A nanobody against a Minwuia histidine phosphatase family protein

The nanobody covers a patch near the C-terminal end of its target, a histidine phosphatase family protein from unclassified Minwuia. The surface comprises the end of a helix, the loop that follows it and neighbouring strands, with exposed hydrophobic side chains bordered by charged ones. All structures, and every gain or loss in binding, are computed predictions that no measurement has confirmed.

Target sequence: MRITMLRHGRTAWNAERRIQGRTDIPLSDTGRQALEGLRLAPAQDAEVWISSPLTRATETARILSGSRPHTTDARLMEMNFGDWEGHTHADLIAADPAGMRRSEARGIHMRPPGGETPAEVATRLLDFLSSREESALVLVSHKGVIRAALARASGWDMTSDPPFAIKWHMAQTFLFDDGRLRIDRLNIPLVAA

Starting nanobody: QVQLQESGGGLVQPGGSLRLSCAASGLISPINFMSWYRQAPGKERELVATTLSDSGLTQYADSVKGRFTISRDNAKNTVSLQMNSLKPEDTAVYYCNLLGWPGGGRYAYWGQGTQVTVSS

The predicted pose of the binder on its target:
């Protein structure tokens, strides 16, 4: 199965560097405008589009699919950041520098209070993929889900920077076979509609 | 423990080519990155190219795209860097790096480096 993953468009909280998680923040006007007139290149497109049910993802799917039908699945929602939602990373560091350092050192097992870990996000993503039979899918999701996918596919434990770069406005592709996720291609530009 | 053995550095004229090689031995996770970094005098060490064992994913620094090619032999845990159209600014010590997670712990191993000098 070939999977194309897209991150949702920009929100006001992205501009403010606030952690969004499960908080349902819509696309900003500039975020929506930046997506209009863009699409996936044909090689990364597919008949079936599925998005996170969060508004920023469903609207991104509507725009980039050219208003083709799409469905939602809760397993594609952003990582639950619990008590960190609404705060900036800088504020959390300023409030407890040593505690934040300890949390980050846990990598894929880091759990914001009342939230979930990247490892748990990867598990629910693989559960979703295992329930599908399509030869190709387009998924509109979130940075936390794509990071969890990259970690699961590469063995990256998220305790340090990986030796690859991600352009979050571009498409990332994966292969899924026999319960195993592999990275295919990274940083594929969107094209003009 | 992992050991990295680099070869292929040397002196070359601008426009010339070199091929670097790095062989990894020891306990190596099946999924790992093998990478080339370089450090020019007075500069910080920078990533040049990387490859993932599982997918064959490659990435390159913008300054070397189209001129350098990383390739990998997973059976031998060997990575190579073919460097074409070499420029004086490519002069550096080139380091092989292995990044992996055998048994759940993070491991980062470095070679001792090989000098590449591009000079007329």

Numbering runs sequentially along each chain rather than by an antibody scheme, and every residue named above 150 is the target's. Initially, the binder's I31, F33 and L52 gather around S154 at the helix end. CDR2 lies along the strands from R180 to L186, while L99 and W101 of CDR3 cover the loop between G155 and P163. Each design is made from, and compared with, the best so far, called the template.

1. With G56V/L99N, the modelled interface deteriorates sharply. The binder's G56 has no steady contact, but L99 rests against the target's P163, and the variant cannot be placed with confidence. Asparagine may be too polar for the proline ring, or branched valine may strain CDR2; the pair cannot separate these possibilities.

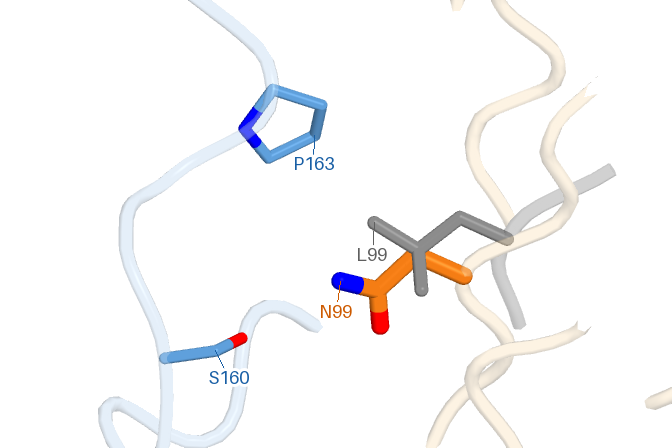
L99N is shown near S160 and P163, with the old side chain gray, the new one orange and target residues blue, as in all close-ups. The close-ups each come from a single predicted structure, whose polar contacts are dashed; the text counts only contacts that most of the models share.

2. S55G is expected to hurt. The binder's S55 hydrogen-bonds to the backbone of target I183, and with glycine the docking becomes uncertain. Removing the hydroxyl and loosening the loop could both contribute.

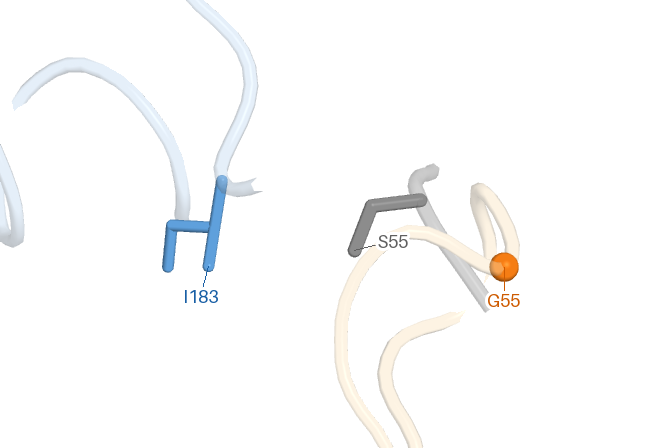
S55G is shown with target I183.

3. Q59V/W101Y brings a large deterioration in the modelled interface, leaving no reliable pose. In the template, Q59 lies against F164 and hydrogen-bonds to the A165 backbone, while W101 spans target residues G155 to D157 and hydrogen-bonds to D157. Valine lacks glutamine's reach and amide, and tyrosine has a smaller ring, so either could be responsible.

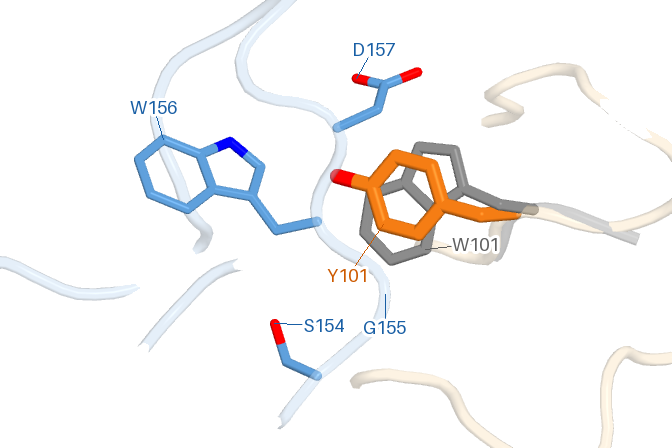
W101Y is shown beside target S154, G155, W156 and D157.

4. On its own, S29P is expected to hurt badly. The binder's S29 makes no steady contact, yet the variant has no convincing placement. The contacts do not explain this, though proline might constrain CDR1 unfavourably in this template.

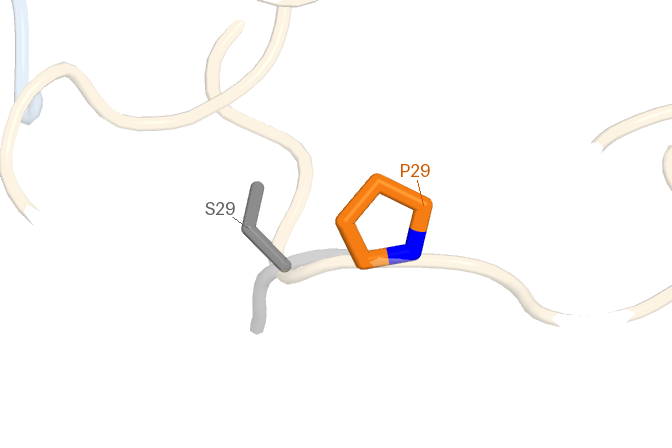
S29P is superposed on the template's pose, with no target residue close enough to draw.

5. The modelled interface deteriorates severely with D54A. The binder's aspartate forms a salt bridge with R180 and leans against R182, whereas the alanine variant finds no dependable pose. This single edit suggests that a negative charge beside the two target arginines helps anchor CDR2.

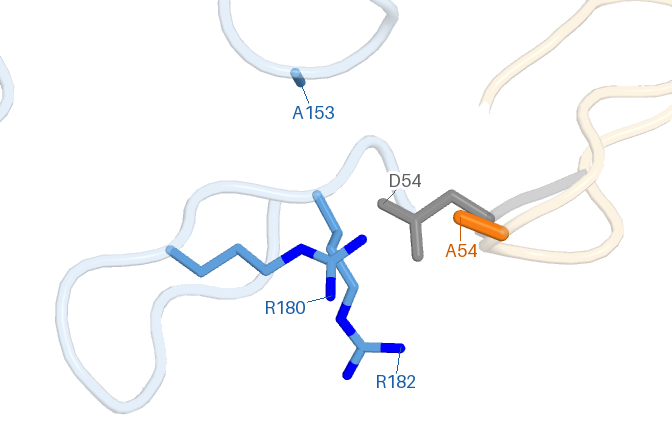
D54A is superposed on the template's pose near target A153, R180 and R182.

6. D54H/L99D is also expected to hurt greatly. Histidine cannot replace the acid in the bridge to R180, and aspartate puts a charge where leucine covered the target's P163. The acid has in effect moved from a basic site to a nonpolar one, a plausible reason why the docking is unresolved.

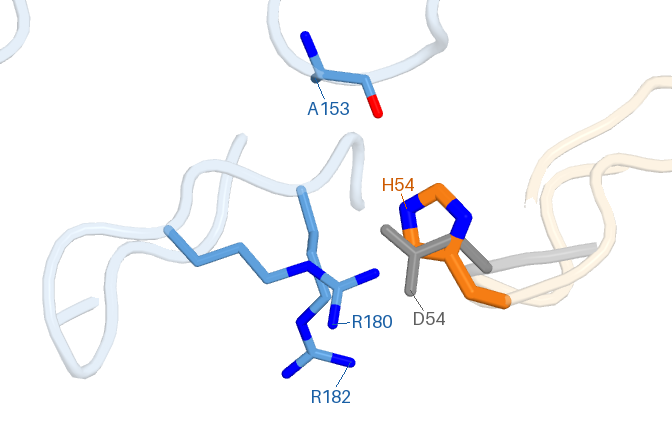
D54H is superposed on the template's pose beside target A153, R180 and R182.

7. With I31N, the modelled interface improves, and this design becomes the template. The binder shifts: where I31 touched S154, N31 meets R182, and the D54 salt bridge switches from R180 to R182. F33 gains contact with I183 and T50 hydrogen-bonds to the P163 backbone, while the S55 bond to I183 and the W101 contact with W156 disappear. Asparagine may suit the polar arginine neighbourhood, but the benefit could equally come from the overall reseating.

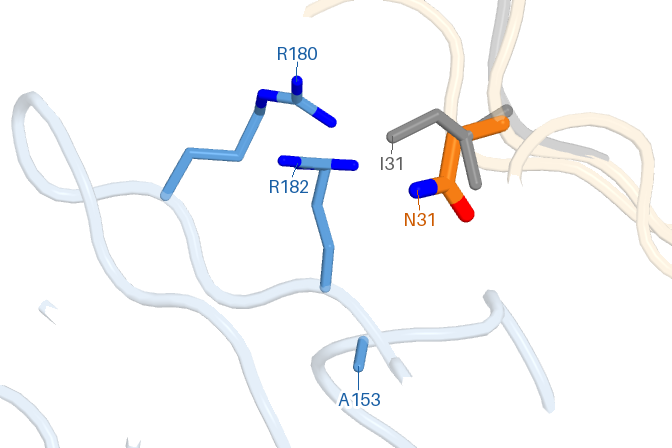
I31N is shown near target A153, R180 and R182, with the old binder laid onto the new pose.

8. G56P/L57F improves the modelled interface greatly, and both edits are carried forward. Where glycine had no steady partner, P56 nestles against the target's L175 and D184. L57 touched R185 and L186; F57 instead reaches F164, I183 and L186, a hydrophobic cluster well suited to an aromatic ring. The pose shifts again, returning N31 and L52 to S154 and restoring the D54 bridge to R180, while the new N31, F33 and T50 contacts of design 7 are lost. Fuller burial and a stiffer CDR2 are likely reasons, though neither edit can be credited alone.

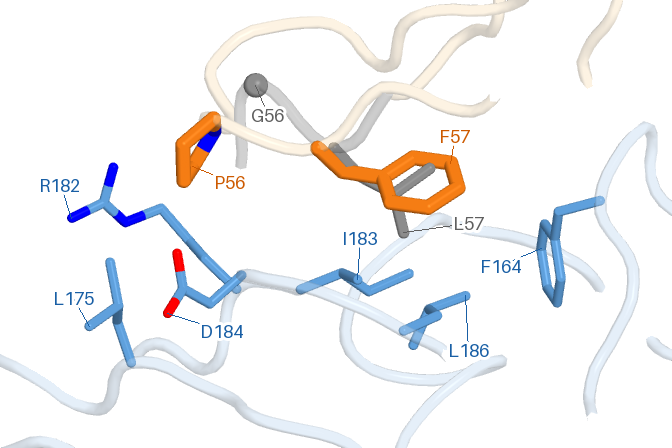
G56P/L57F is shown among target F164, L175, I183, D184 and L186, with the old binder laid onto the new pose.

9. For F33S/F57L, the modelled interface deteriorates heavily and no trustworthy pose remains. The binder's F33 covers S154, P163 and F164, and F57 meets F164 as well. Removing both rings probably leaves the target's hydrophobic centre poorly covered.

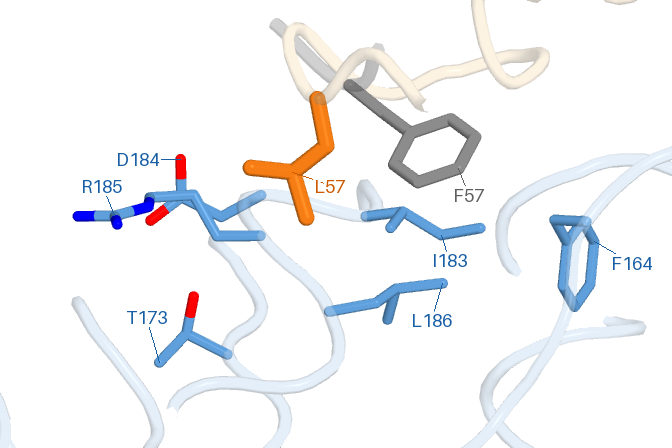
F57L is superposed on the template's pose near target F164, I183 and L186.

10. D54A/S55G is expected to hurt substantially. In the template, D54 holds R180 through a salt bridge and a backbone hydrogen bond, and S55 is again bonded to the I183 backbone. A54 merely grazes D184, and G55 has no steady partner. The binder slides, regaining the N31, F33 and T50 contacts of design 7, but N31 and L52 leave S154, and P56 leaves L175. The improved template apparently still needs this polar pair, each member of which was also costly to remove singly.

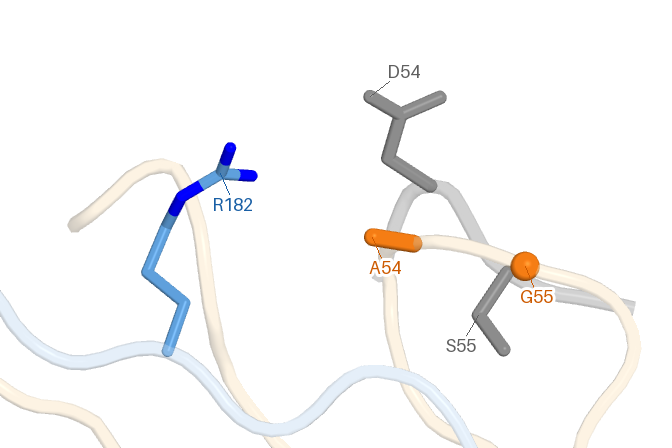
D54A/S55G is shown near target R182, with the old binder laid onto the new pose.

11. A large deterioration of the modelled interface follows F33Y/S35L, and the placement is no longer credible. Tyrosine adds a hydroxyl to the ring lying against the target's S154, P163 and F164, while leucine enlarges a residue that only brushed P163. Crowding is a reasonable guess, from either edit or both.

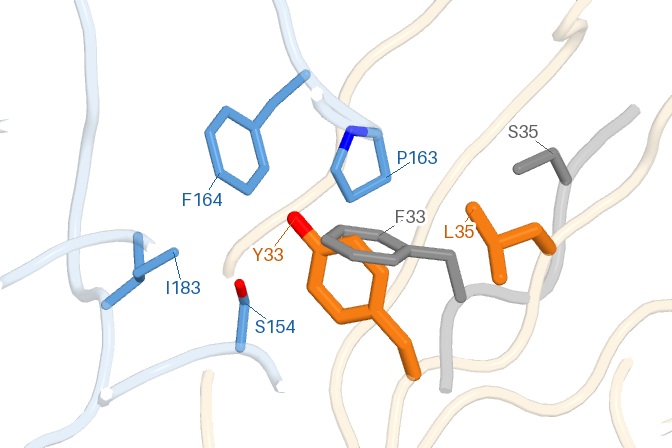
F33Y/S35L is shown with target S154, P163, F164 and I183.

12. D54G/P56F is expected to hurt considerably. Glycine gives up the charge that paired with R180, and phenylalanine replaces the compact proline against L175 and D184. No clear pose emerges. Since losing the acid alone was damaging in design 5, this says little about phenylalanine at 56.

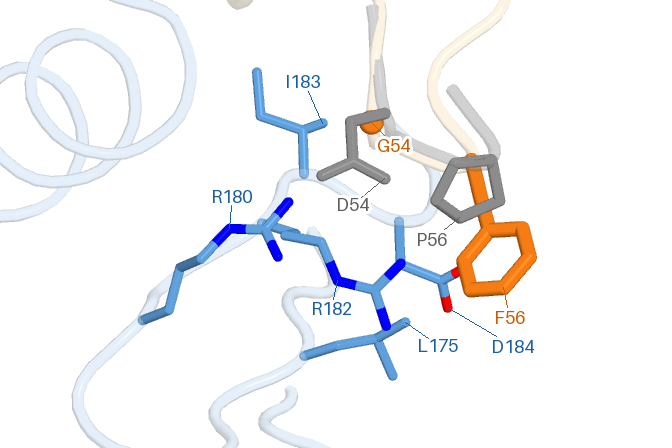
D54G/P56F is superposed on the template's pose near target L175, R180, R182 and D184.

13. With S29P/N31I, the modelled interface improves, giving a new template. P29, like the serine, has no steady target contact, and I31 touches S154 as N31 did. The binder's W101 gains G155 while losing P162 and a hydrogen bond to S160. These small changes do not readily explain the gain. S29P alone hurt in design 4, and N31I reverses the helpful edit of design 7, so the preferences of CDR1 appear to depend on the remodelled CDR2.

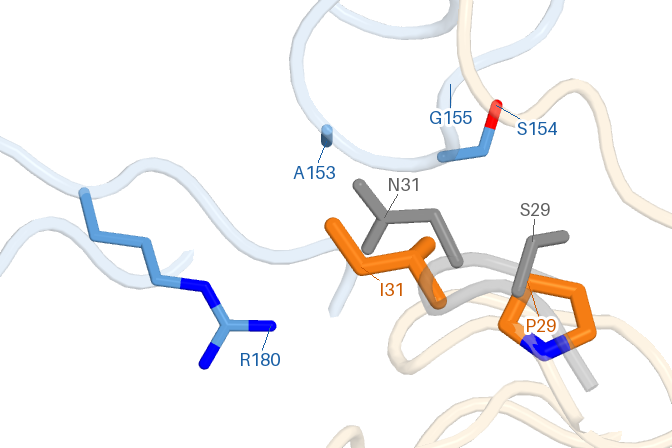
S29P/N31I is shown near target A153, S154, G155 and R180.

14. T50E makes the modelled interface deteriorate markedly. The binder's threonine only skims P163, and with glutamate the model cannot settle on a pose. A longer, charged side chain is probably hard to accommodate beside the target's nonpolar P163 and F164.

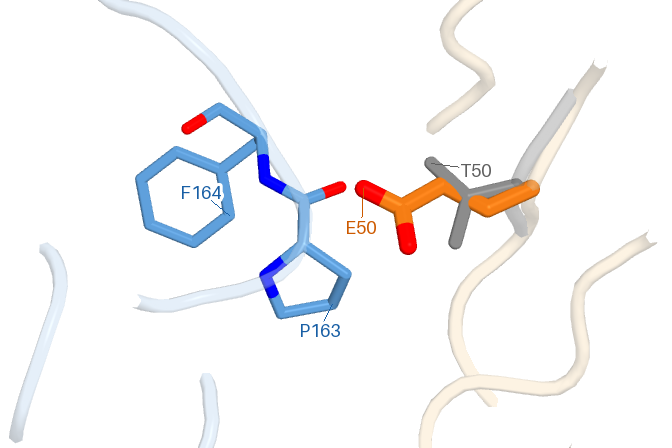
T50E is superposed on the template's pose beside target P163 and F164.

15. I31H/F57I is expected to hurt a great deal, and the docking is again ambiguous. Histidine brings a polar ring to the S154 contact, while isoleucine offers less surface than phenylalanine to the target's F164, I183 and L186. As in design 9, losing the ring at 57 accompanies a setback, but a second edit clouds the attribution.

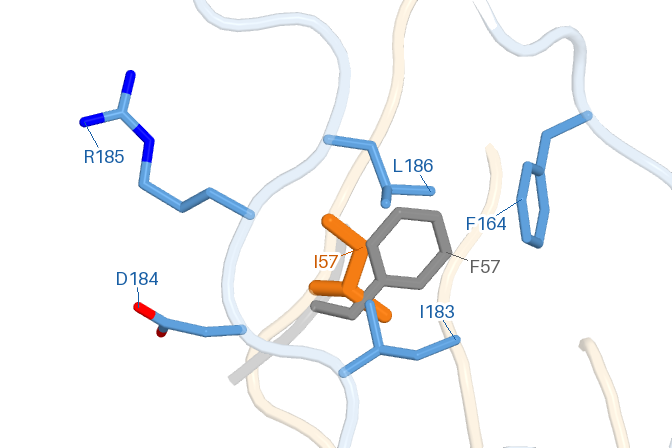
F57I is shown among target F164, I183, D184, R185 and L186.

16. The modelled interface deteriorates steeply with D54Y/W101L, which yields no secure placement. Tyrosine cannot form the salt bridge to R180, and leucine has neither the indole's broad face for the target's G155 to D157 nor its hydrogen-bond donor. Both flanks of the interface probably suffer.

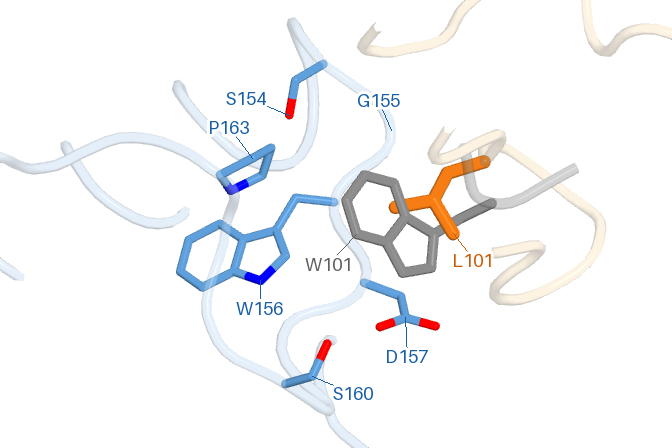
W101L is shown beside target G155, W156, D157, S160 and P163.

The best design overall is design 13, which differs from the start by S29P/G56P/L57F. Its predicted interface is confident and much better than the starting one.

Final nanobody: QVQLQESGGGLVQPGGSLRLSCAASGLIPPINFMSWYRQAPGKERELVATTLSDSPFTQYADSVKGRFTISRDNAKNTVSLQMNSLKPEDTAVYYCNLLGWPGGGRYAYWGQGTQVTVSS

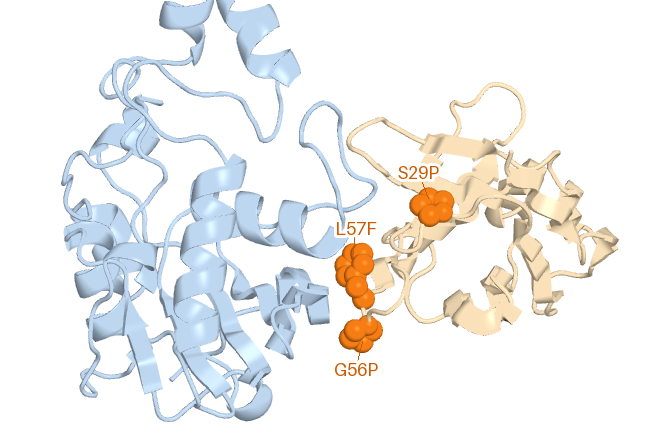
The whole final complex has the target in pale blue, the binder in pale orange and the side chains that differ from the start as orange spheres.

For this target, the predictions favor a hydrophobic centre held between polar anchors. The binder's F33 and F57 flank the target's F164, with F57 extending to I183 and L186. Compact P56 fits against L175 and D184, while L99 and framework L47 cover P163. At the strands, the models favor aspartate at 54 to pair with R180 and serine at 55 to bond to the I183 backbone, both supported by single edits. Along the loop, they retain Q59 for the A165 backbone and W101 for G155 to D157, although these were only changed in pairs. Isoleucine at 31, beside S154, and proline at 29 are favored together once P56 and F57 are present.

The predictions argue against removing the acid at 54 or the serine at 55, and against glutamate at 50. Less directly, they disfavor polar residues at 99, added bulk at 33 and 35, and smaller side chains in place of the aromatic rings at 33, 57 and 101.